Varying a minibinder against lumazine synthase

The target is 6,7-dimethyl-8-ribityllumazine synthase from Staphylococcus aureus, an enzyme of riboflavin biosynthesis. The binding site spans two helices and nearby loops, with hydrophobic side chains lying among charged ones.

Target sequence: MNFEGKLIGKDLKVAIVVSRFNDFITGRLLEGAKDTLIRHDVNEDNIDVAFVPGAFEIPLVAKKLASSGNYDAIITLGCVIRGATSHYDYVCNEVAKGVSKVNDQTNVPVIFGILTTESIEQAVERAGTKAGNKGAEAAVSAIEMANLLKSIKA

Starting 85-residue minibinder: MTFEELKQILKDKGLGGYGYFLRDVLYNPHFLDNFTDEQVRNFVRFMAKHFYDKGLYEIGDFFLSVADDPNFTKARFVRRLRSYL

Here is the predicted structure of the unmutated complex.
């Protein structure tokens, strides 16, 4: 038997956690995610958005939303660009571990739609210019994972 | 030209992300603190090339002249951008 998540978002409830830091990027990720959810039949009234200061705060809010029982999937959106300080690796590692831990603890799919890039150019390219939109990709994954998990009966 | 006009020109060409970057450069005084002079210079040159690719030659010429300034700094970029607009 093959378990496959259909890309049909009808009746799914989705929450998005999006960081404000680097909002010139994360705003575009949010637009891409919402547009993609709606194009896959997710009702706009079933999409909730939580804004957090930076990527480091994403796992806490994702856990609260995933643990609420209200959502079929959580999308996390953020942007961490290697910059003038050495905090890049710490933030990237802590966010990735934090999101992974929420998946394990809640059995609600929490999609990692957070850009971690070496340059400003790379982030812009992944936010709806030459290289697609990471937020749109995360939205497709959220629909697929939500439907996949529903297809696997306990 | 006003910033709103520039932002709309960039949006119409599929370059809206650069408009949002420039908004933060102009109106968030701590935005560029996150980046080195060289990171910003490289990105300004990168933008100029994309402006050329979309036929925005005069806009591209301005940004390239900023990036190619041997005395480039983030502060000089902000000043020149404000004078351009």
């Amino acid at each position: 038997m093959n378990f496959e998540g259909k890309l049909i978002g009808k009746d799914l409830k989705v929450a998005i956690v999006v960081s404000r830091f680097n909002d010139f990027i994360t705003g575009r990720l949010l637009e891409g995610a919402k547009d993609t959810l709606i194009r896959h039949d997710v009702n706009e009234d079933n999409i909730d958005v939580a804004f957090v200061p930076g990527a480091f705060e994403i796992p806490l809010v994702a856990k609260k939303l995933a643990s609420s029982g209200n959502y079929d999937a959580i999308i996390t959106l953020g942007c961490v660009i290697r910059g003038a300080t050495s905090h890049y690796d710490y933030v990237c590692n802590e966010v990735a571990k934090g999101v992974s831990k929420v998946n394990d603890q809640t059995n609600v799919p929490v999609i990692f739609g957070i850009l971690t890039t070496e340059s400003i150019e790379q982030a812009v390219e992944r936010a709806g210019t030459k290289a697609g939109n990471k937020g749109a990709e995360a939205a497709v994954s959220a629909i697929e994972m939500a439907n996949l998990l529903k297809s696997i009966k306990a | 030209m006003t910033f709103e006009e520039l932002k709309q020109i960039l949006k119409d060409k599929g370059l809206g992300g650069y408009g949002y970057f420039l908004r933060d450069v102009l109106y968030n005084p701590h935005f560029l603190d996150n980046f080195t002079d060289e990171q910003v210079r490289n990105f300004v040159r990168f933008m100029a090339k994309h402006f050329y690719d979309k036929g925005l030659y005069e806009i591209g010429d301005f940004f390239l002249s900023v990036a190619d300034d041997p005395n480039f700094t983030k502060a000089r970029f902000v000043r020149r951008l404000r004078s351009y607009l």

Every structure and outcome here is computed, and none has been checked by experiment. Each round mutates the best binder so far, called the incumbent, and is compared with it.

Problem: Round 1 makes N34Q and F46Y. In binder helix 3, Asn34 touches target Phe21 and shares a backbone hydrogen bond with Ala84. In helix 4, Phe46 lies against target Glu121 and Glu125. What does extra reach do?

Solution: Predicted binding is stronger, and this becomes the incumbent. Gln34 adds a hydrogen bond to target Asn22, and Tyr46 donates one to Glu125. A hydroxyl plausibly suits that acidic patch, though neither mutation is tested alone.

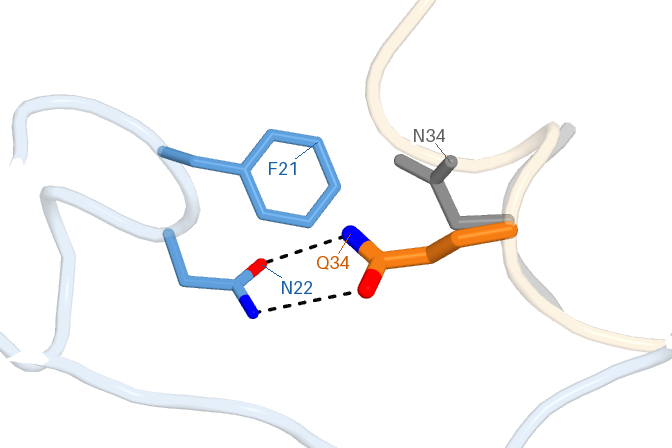
N34Q beside target Phe21 and Asn22, with the old side chain gray, the new one orange and target residues blue. Throughout, dashed lines are the polar contacts of just the one model drawn; some don't hold up in repeat predictions, and the text doesn't count them.

Problem: Round 2 combines F21N, Q39D and Y46K. The binder's Phe21, in helix 2, contacts target Phe24 and Ile120. Gln39, in helix 4, hydrogen-bonds to the backbone of target Arg82 and touches Gly83, while Tyr46 meets the two glutamates. Can more polar residues serve?

Solution: The predicted loss is large, and the incumbent stays. The binder can no longer be placed reliably. Removing two aromatic rings and a hydrogen bond donor at position 39 may all contribute.

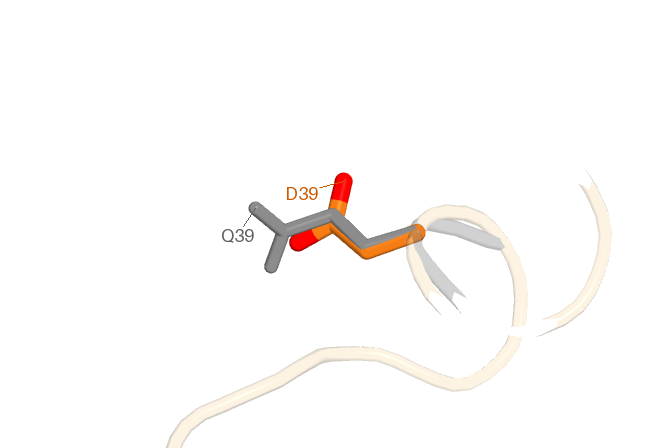
Q39D, with the old binder laid onto the new pose and no target residue close enough to draw.

Problem: Round 3 tries Q34Y and Q39S. Gln34 contacts target Phe21, Asn22 and Ala84, and Gln39 reaches target Arg82 and Gly83. What happens when both glutamines go?

Solution: This is a far poorer predicted binder and is dropped. Tyr34 keeps only target Phe21, and Ser39 just grazes Ile120. Neighboring binder residues lose target Ile81 and Ala84, suggesting that the hold on that whole stretch has slipped.

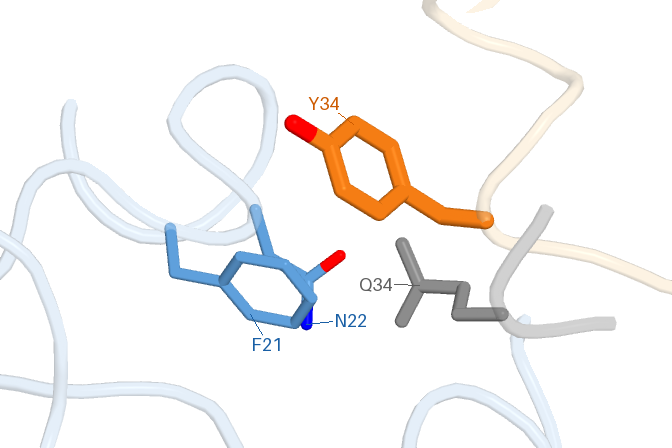
Q34Y beside target Phe21 and Asn22.

Problem: Round 4 makes Y18F, Y20D and N42R. In helix 2, Tyr18 rests on target Val124, and Tyr20 on target Phe24 and Arg28. Asn42, in helix 4, hardly reaches target Glu121. How do the new charges fare?

Solution: The predicted effect is positive, and all three mutations carry forward. Asp20 still touches target Phe24 and forms a salt bridge with Arg28, Arg42 forms another with target Glu121, and Phe18 only brushes Val124. Complementary charge is a likely reason, but the credit cannot be divided.

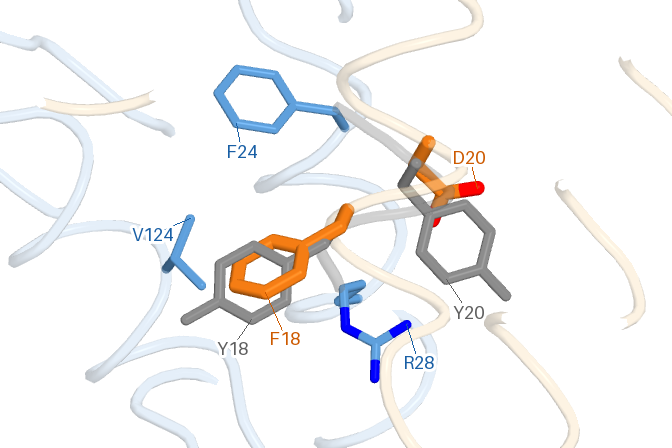
Y20D and Y18F with target Phe24, Arg28 and Val124.

Problem: Round 5 tests G17I alone. Gly17, in helix 2, makes scant contact with target Phe24 and Arg28. What does a branched side chain do here?

Solution: It brings a predicted gain and joins the incumbent. Ile17 packs against target Arg28 and Val124, and binder Phe18 settles onto Val124 too. Isoleucine probably fills empty space, and it may also steady the helix.

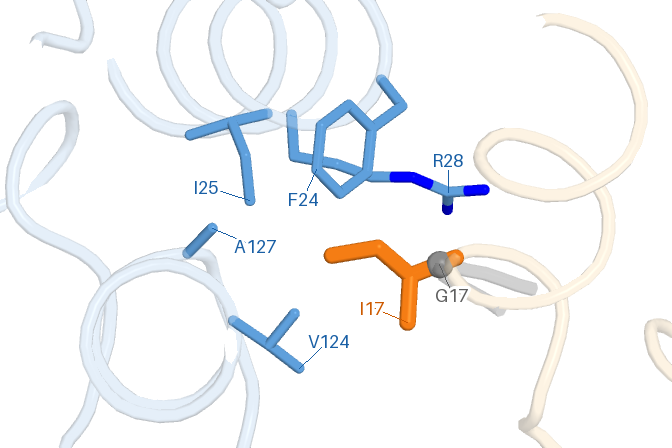
G17I among target Phe24, Ile25, Arg28, Val124 and Ala127.

Problem: Round 6 makes R76K and R82L in binder helix 6, where neither arginine has a lasting target contact. Do these positions matter?

Solution: Predicted binding is about the same, so the incumbent stands. Neither new residue engages the target, which probably explains it. Elsewhere, binder Asp24 gains a hydrogen bond to the backbone of target Phe24, while Gln34 loses its bond to target Ala84.

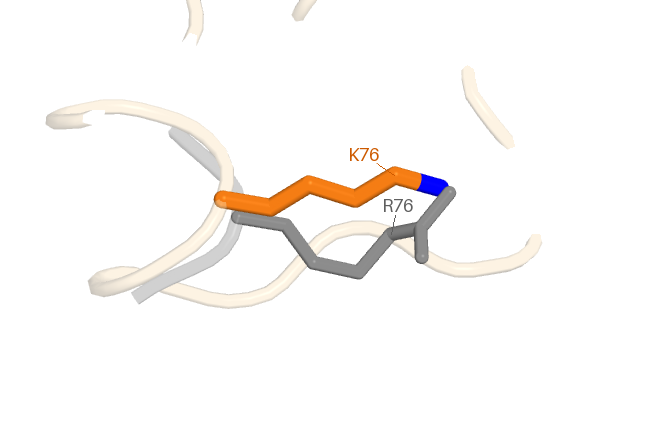
R76K, with no target residue close enough to draw.

Problem: Round 7 tries G16E in helix 2, where the backbone of Gly16 hydrogen-bonds to target Arg28. What does another acid near that arginine do?

Solution: It is predicted to be harmless but no improvement, and is not kept. Glu16 pairs with Arg28 while binder Asp20 loses that salt bridge, so one acid seems simply to replace the other. Tyr46 also loses its bond to target Glu125.

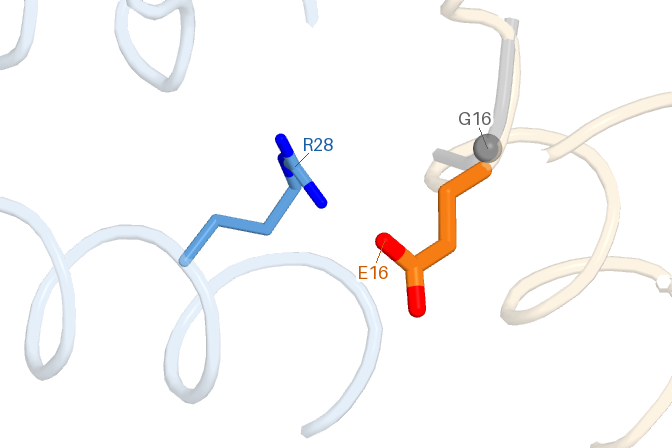
G16E beside target Arg28.

Problem: Round 8 combines G16E with F35Y and T36S. Gly16 bonds to target Arg28. In the binder loop after helix 3, Phe35 sits on target Ile81 and Ile120, and Thr36 on target Ala84. How does this trio fare?

Solution: Predicted binding is weaker, and the incumbent stays. Glu16 again takes Arg28 from Asp20. Tyr35 keeps both isoleucines and hydrogen-bonds to target Asn22, but Ser36 scarcely meets Ala84, and Gln34 loses its backbone bond there. The paired loop mutations may disturb the fit.

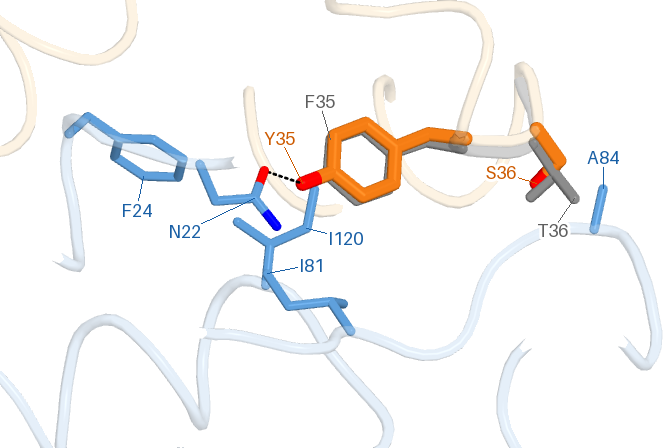
F35Y and T36S with target Asn22, Phe24, Ile81, Ala84 and Ile120.

Problem: Round 9 makes Q34F. Gln34 touches target Phe21 and hydrogen-bonds to Asn22 and Ala84. Can a ring stand in?

Solution: The predicted effect is neutral, and Gln34 stays. Phe34 gives up only the Asn22 bond, which appears dispensable. Since a ring fits here, suspicion for round 3 shifts toward Q39S, though tyrosine's hydroxyl could also matter.

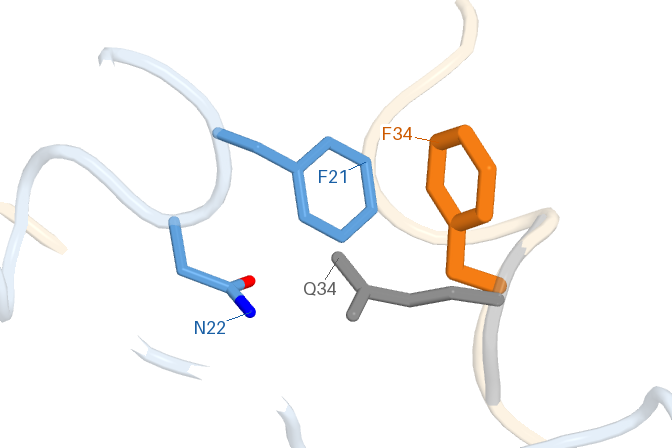
Q34F beside target Phe21 and Asn22.

Problem: Round 10 pairs D24Q with H30Y. Binder Asp24, in helix 2, lies near the similarly charged target Asp23, while His30, in helix 3, has no regular partner. What follows from removing the charge?

Solution: Predicted binding hardly moves, and neither mutation is kept. Gln24 hydrogen-bonds to target Asp23, and Tyr30 remains unengaged. The repulsion may be mild, perhaps screened by water.

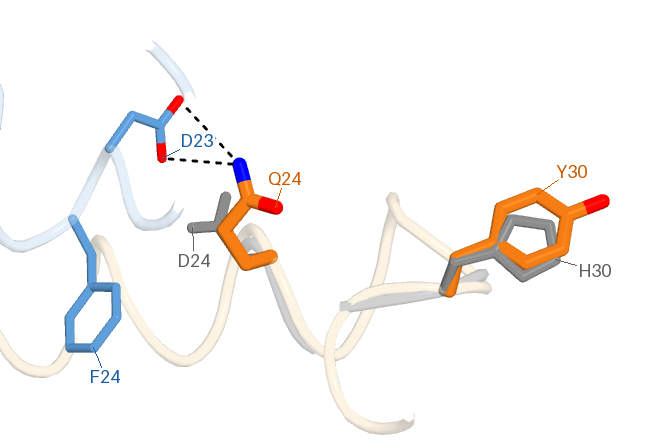
D24Q and H30Y with target Asp23 and Phe24.

Problem: Round 11 makes F21Y and F35W. Binder Phe21 leans on target Phe24, and Phe35 on target Ile81 and Ile120. What do larger rings do?

Solution: The pair is predicted to be harmless, without displacing the incumbent. Both rings keep their partners, and binder Gln39 picks up contact with target Gly83. The added bulk apparently fits but offers little.

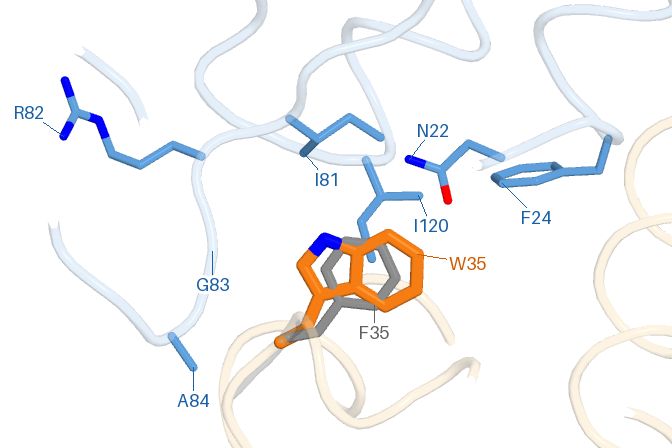
F35W among target Asn22, Phe24, Ile81 through Ala84, and Ile120.

Problem: Round 12 tries D20Y, D24W and F43L. Asp20 contacts target Phe24 and Arg28, and Asp24 neighbors target Asp23. Phe43, in helix 4, covers target Ile120, Glu121 and Val124. What comes of redistributing the aromatics?

Solution: The result is a poorer predicted binder, which is set aside. Tyr20 packs without a salt bridge, Trp24 touches and hydrogen-bonds to Asp23, and Leu43 gains a backbone bond to Glu121 but loses Val124. Binder Arg23 and Arg42 lose their salt bridges to target Asp23 and Glu121, and Gly16 its bond to Arg28. Both thinner packing and lost charge pairing are plausible causes.

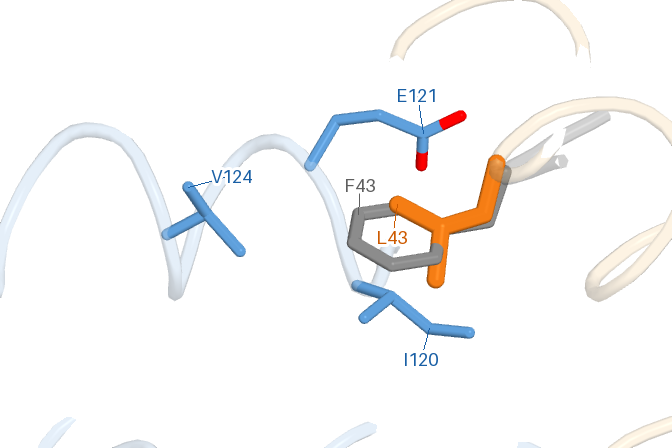
F43L with target Ile120, Glu121 and Val124.

Problem: Round 13 makes F31W and Q34T in helix 3. Phe31 touches target Phe24, and Gln34 meets target Phe21, Asn22 and Ala84. What if one grows and the other shrinks?

Solution: Predicted binding is essentially unchanged, as is the incumbent. Trp31 adds contact with target Phe21 and a hydrogen bond to Asn22, while Thr34 loses only its Asn22 bond. This looks like an even trade.

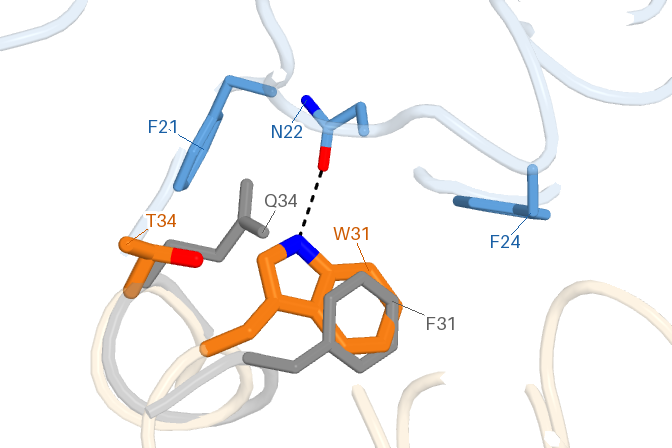
Q34T and F31W with target Phe21, Asn22 and Phe24.

Problem: Round 14 combines F18Y, F35Y and T36S. Phe18 contacts target Val124, Phe35 target Ile81 and Ile120, and Thr36 target Ala84. How does the loop pair behave in different company?

Solution: The predicted effect is negative, so nothing carries forward. Tyr18 keeps Val124, Tyr35 again adds a bond to target Asn22, and Ser36 nearly leaves Ala84. Binder Asp24 moves away from target Asp23, and Arg42 loses its salt bridge. The echo of round 8 implicates the loop pair.

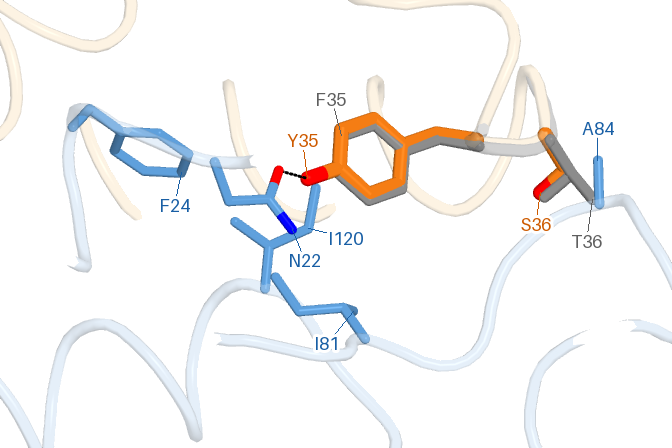
F35Y and T36S near target Asn22, Phe24, Ile81, Ala84 and Ile120.

Problem: Round 15 tries K11E and D20G. Lys11, in helix 1, has no consistent target contact, while Asp20 touches target Phe24 and pairs with Arg28. Can the acid move?

Solution: There is no clear predicted gain or loss, and the incumbent remains. Glu11 takes over the salt bridge, Gly20 only skims Phe24, and binder Ile17 reaches target Ile25. Arg28 seems to accept a partner from several positions.

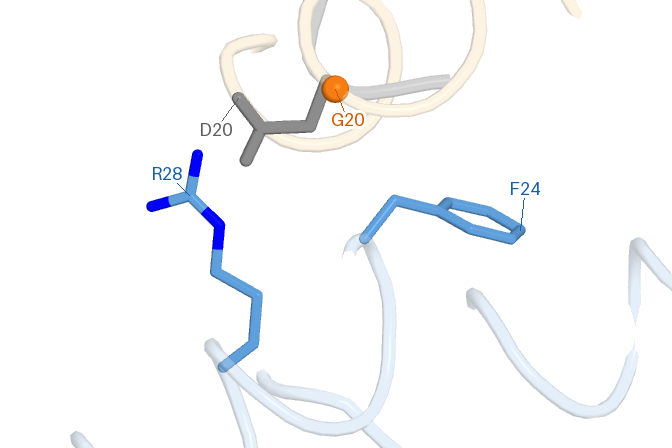
D20G with target Phe24 and Arg28.

Problem: Round 16 makes T36Y, where the loop's Thr36 rests on target Ala84. What does a much larger residue do?

Solution: The predicted effect is negligible, so Thr36 stays. Tyr36 covers target Gly83 as well as Ala84, while binder Phe18 loses target Val124. These shifts may offset each other.

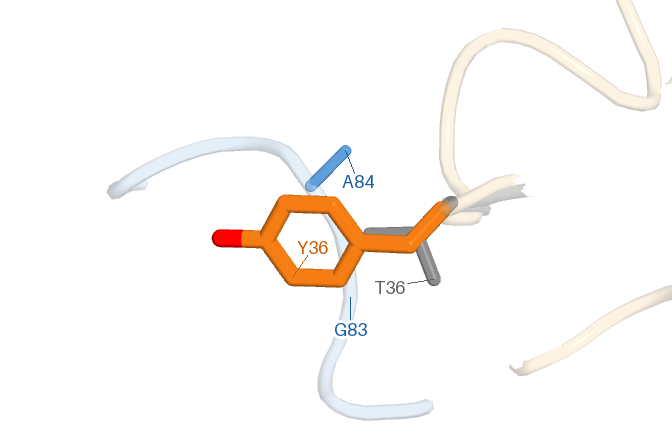
T36Y with target Gly83 and Ala84.

Problem: Round 17 pairs D24N with T36S. Asp24 sits by target Asp23, and Thr36 against target Ala84. How do these small changes fare?

Solution: Predicted binding stays level, and the incumbent holds. Asn24 hydrogen-bonds to Asp23, Ser36 has little contact with Ala84, and binder Arg42 loses its salt bridge. Serine is tolerated here, which points to F35Y, alone or with T36S, as the likely trouble in rounds 8 and 14.

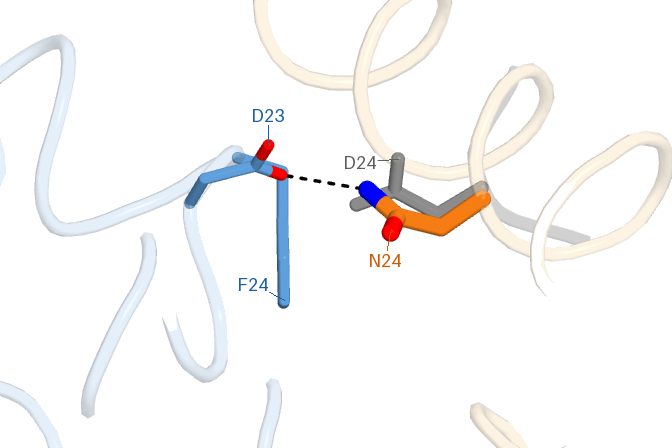
D24N with target Asp23 and Phe24.

The best design is the incumbent from round 5, carrying G17I, Y18F, Y20D, N34Q, N42R and F46Y. It is a far better predicted binder than the start, and its interface is modelled with confidence.

Its sequence: MTFEELKQILKDKGLGIFGDFLRDVLYNPHFLDQFTDEQVRRFVRYMAKHFYDKGLYEIGDFFLSVADDPNFTKARFVRRLRSYL

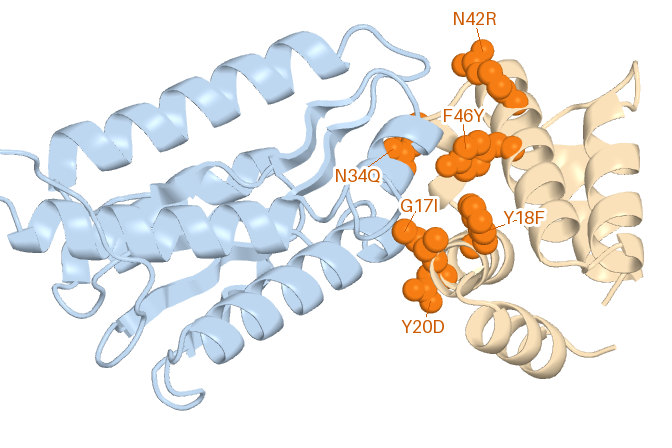
The final complex, with the target pale blue, the binder pale orange and side chains that differ from the start as orange spheres.

The predictions favor a hydrophobic center: binder Ile17 against target Arg28 and Val124, aromatic rings at binder positions 21 and 31 against target Phe24, and Phe35 and Phe43 over target Ile81, Ile120 and Val124. Around it, they favor an acid near target Arg28, Arg42 and Tyr46 facing the target's glutamates, and Gln39 reaching the backbone of target Arg82. Most of these preferences rest on combined mutations, and individual polar contacts can disappear at little predicted cost.

Binder positions 24, 34 and 36 accept varied side chains. The predictions argue against leaving glycine at 17, pairing Tyr35 with Ser36, and combinations that shorten Gln39 or strip the rings from binder positions 21, 43 and 46.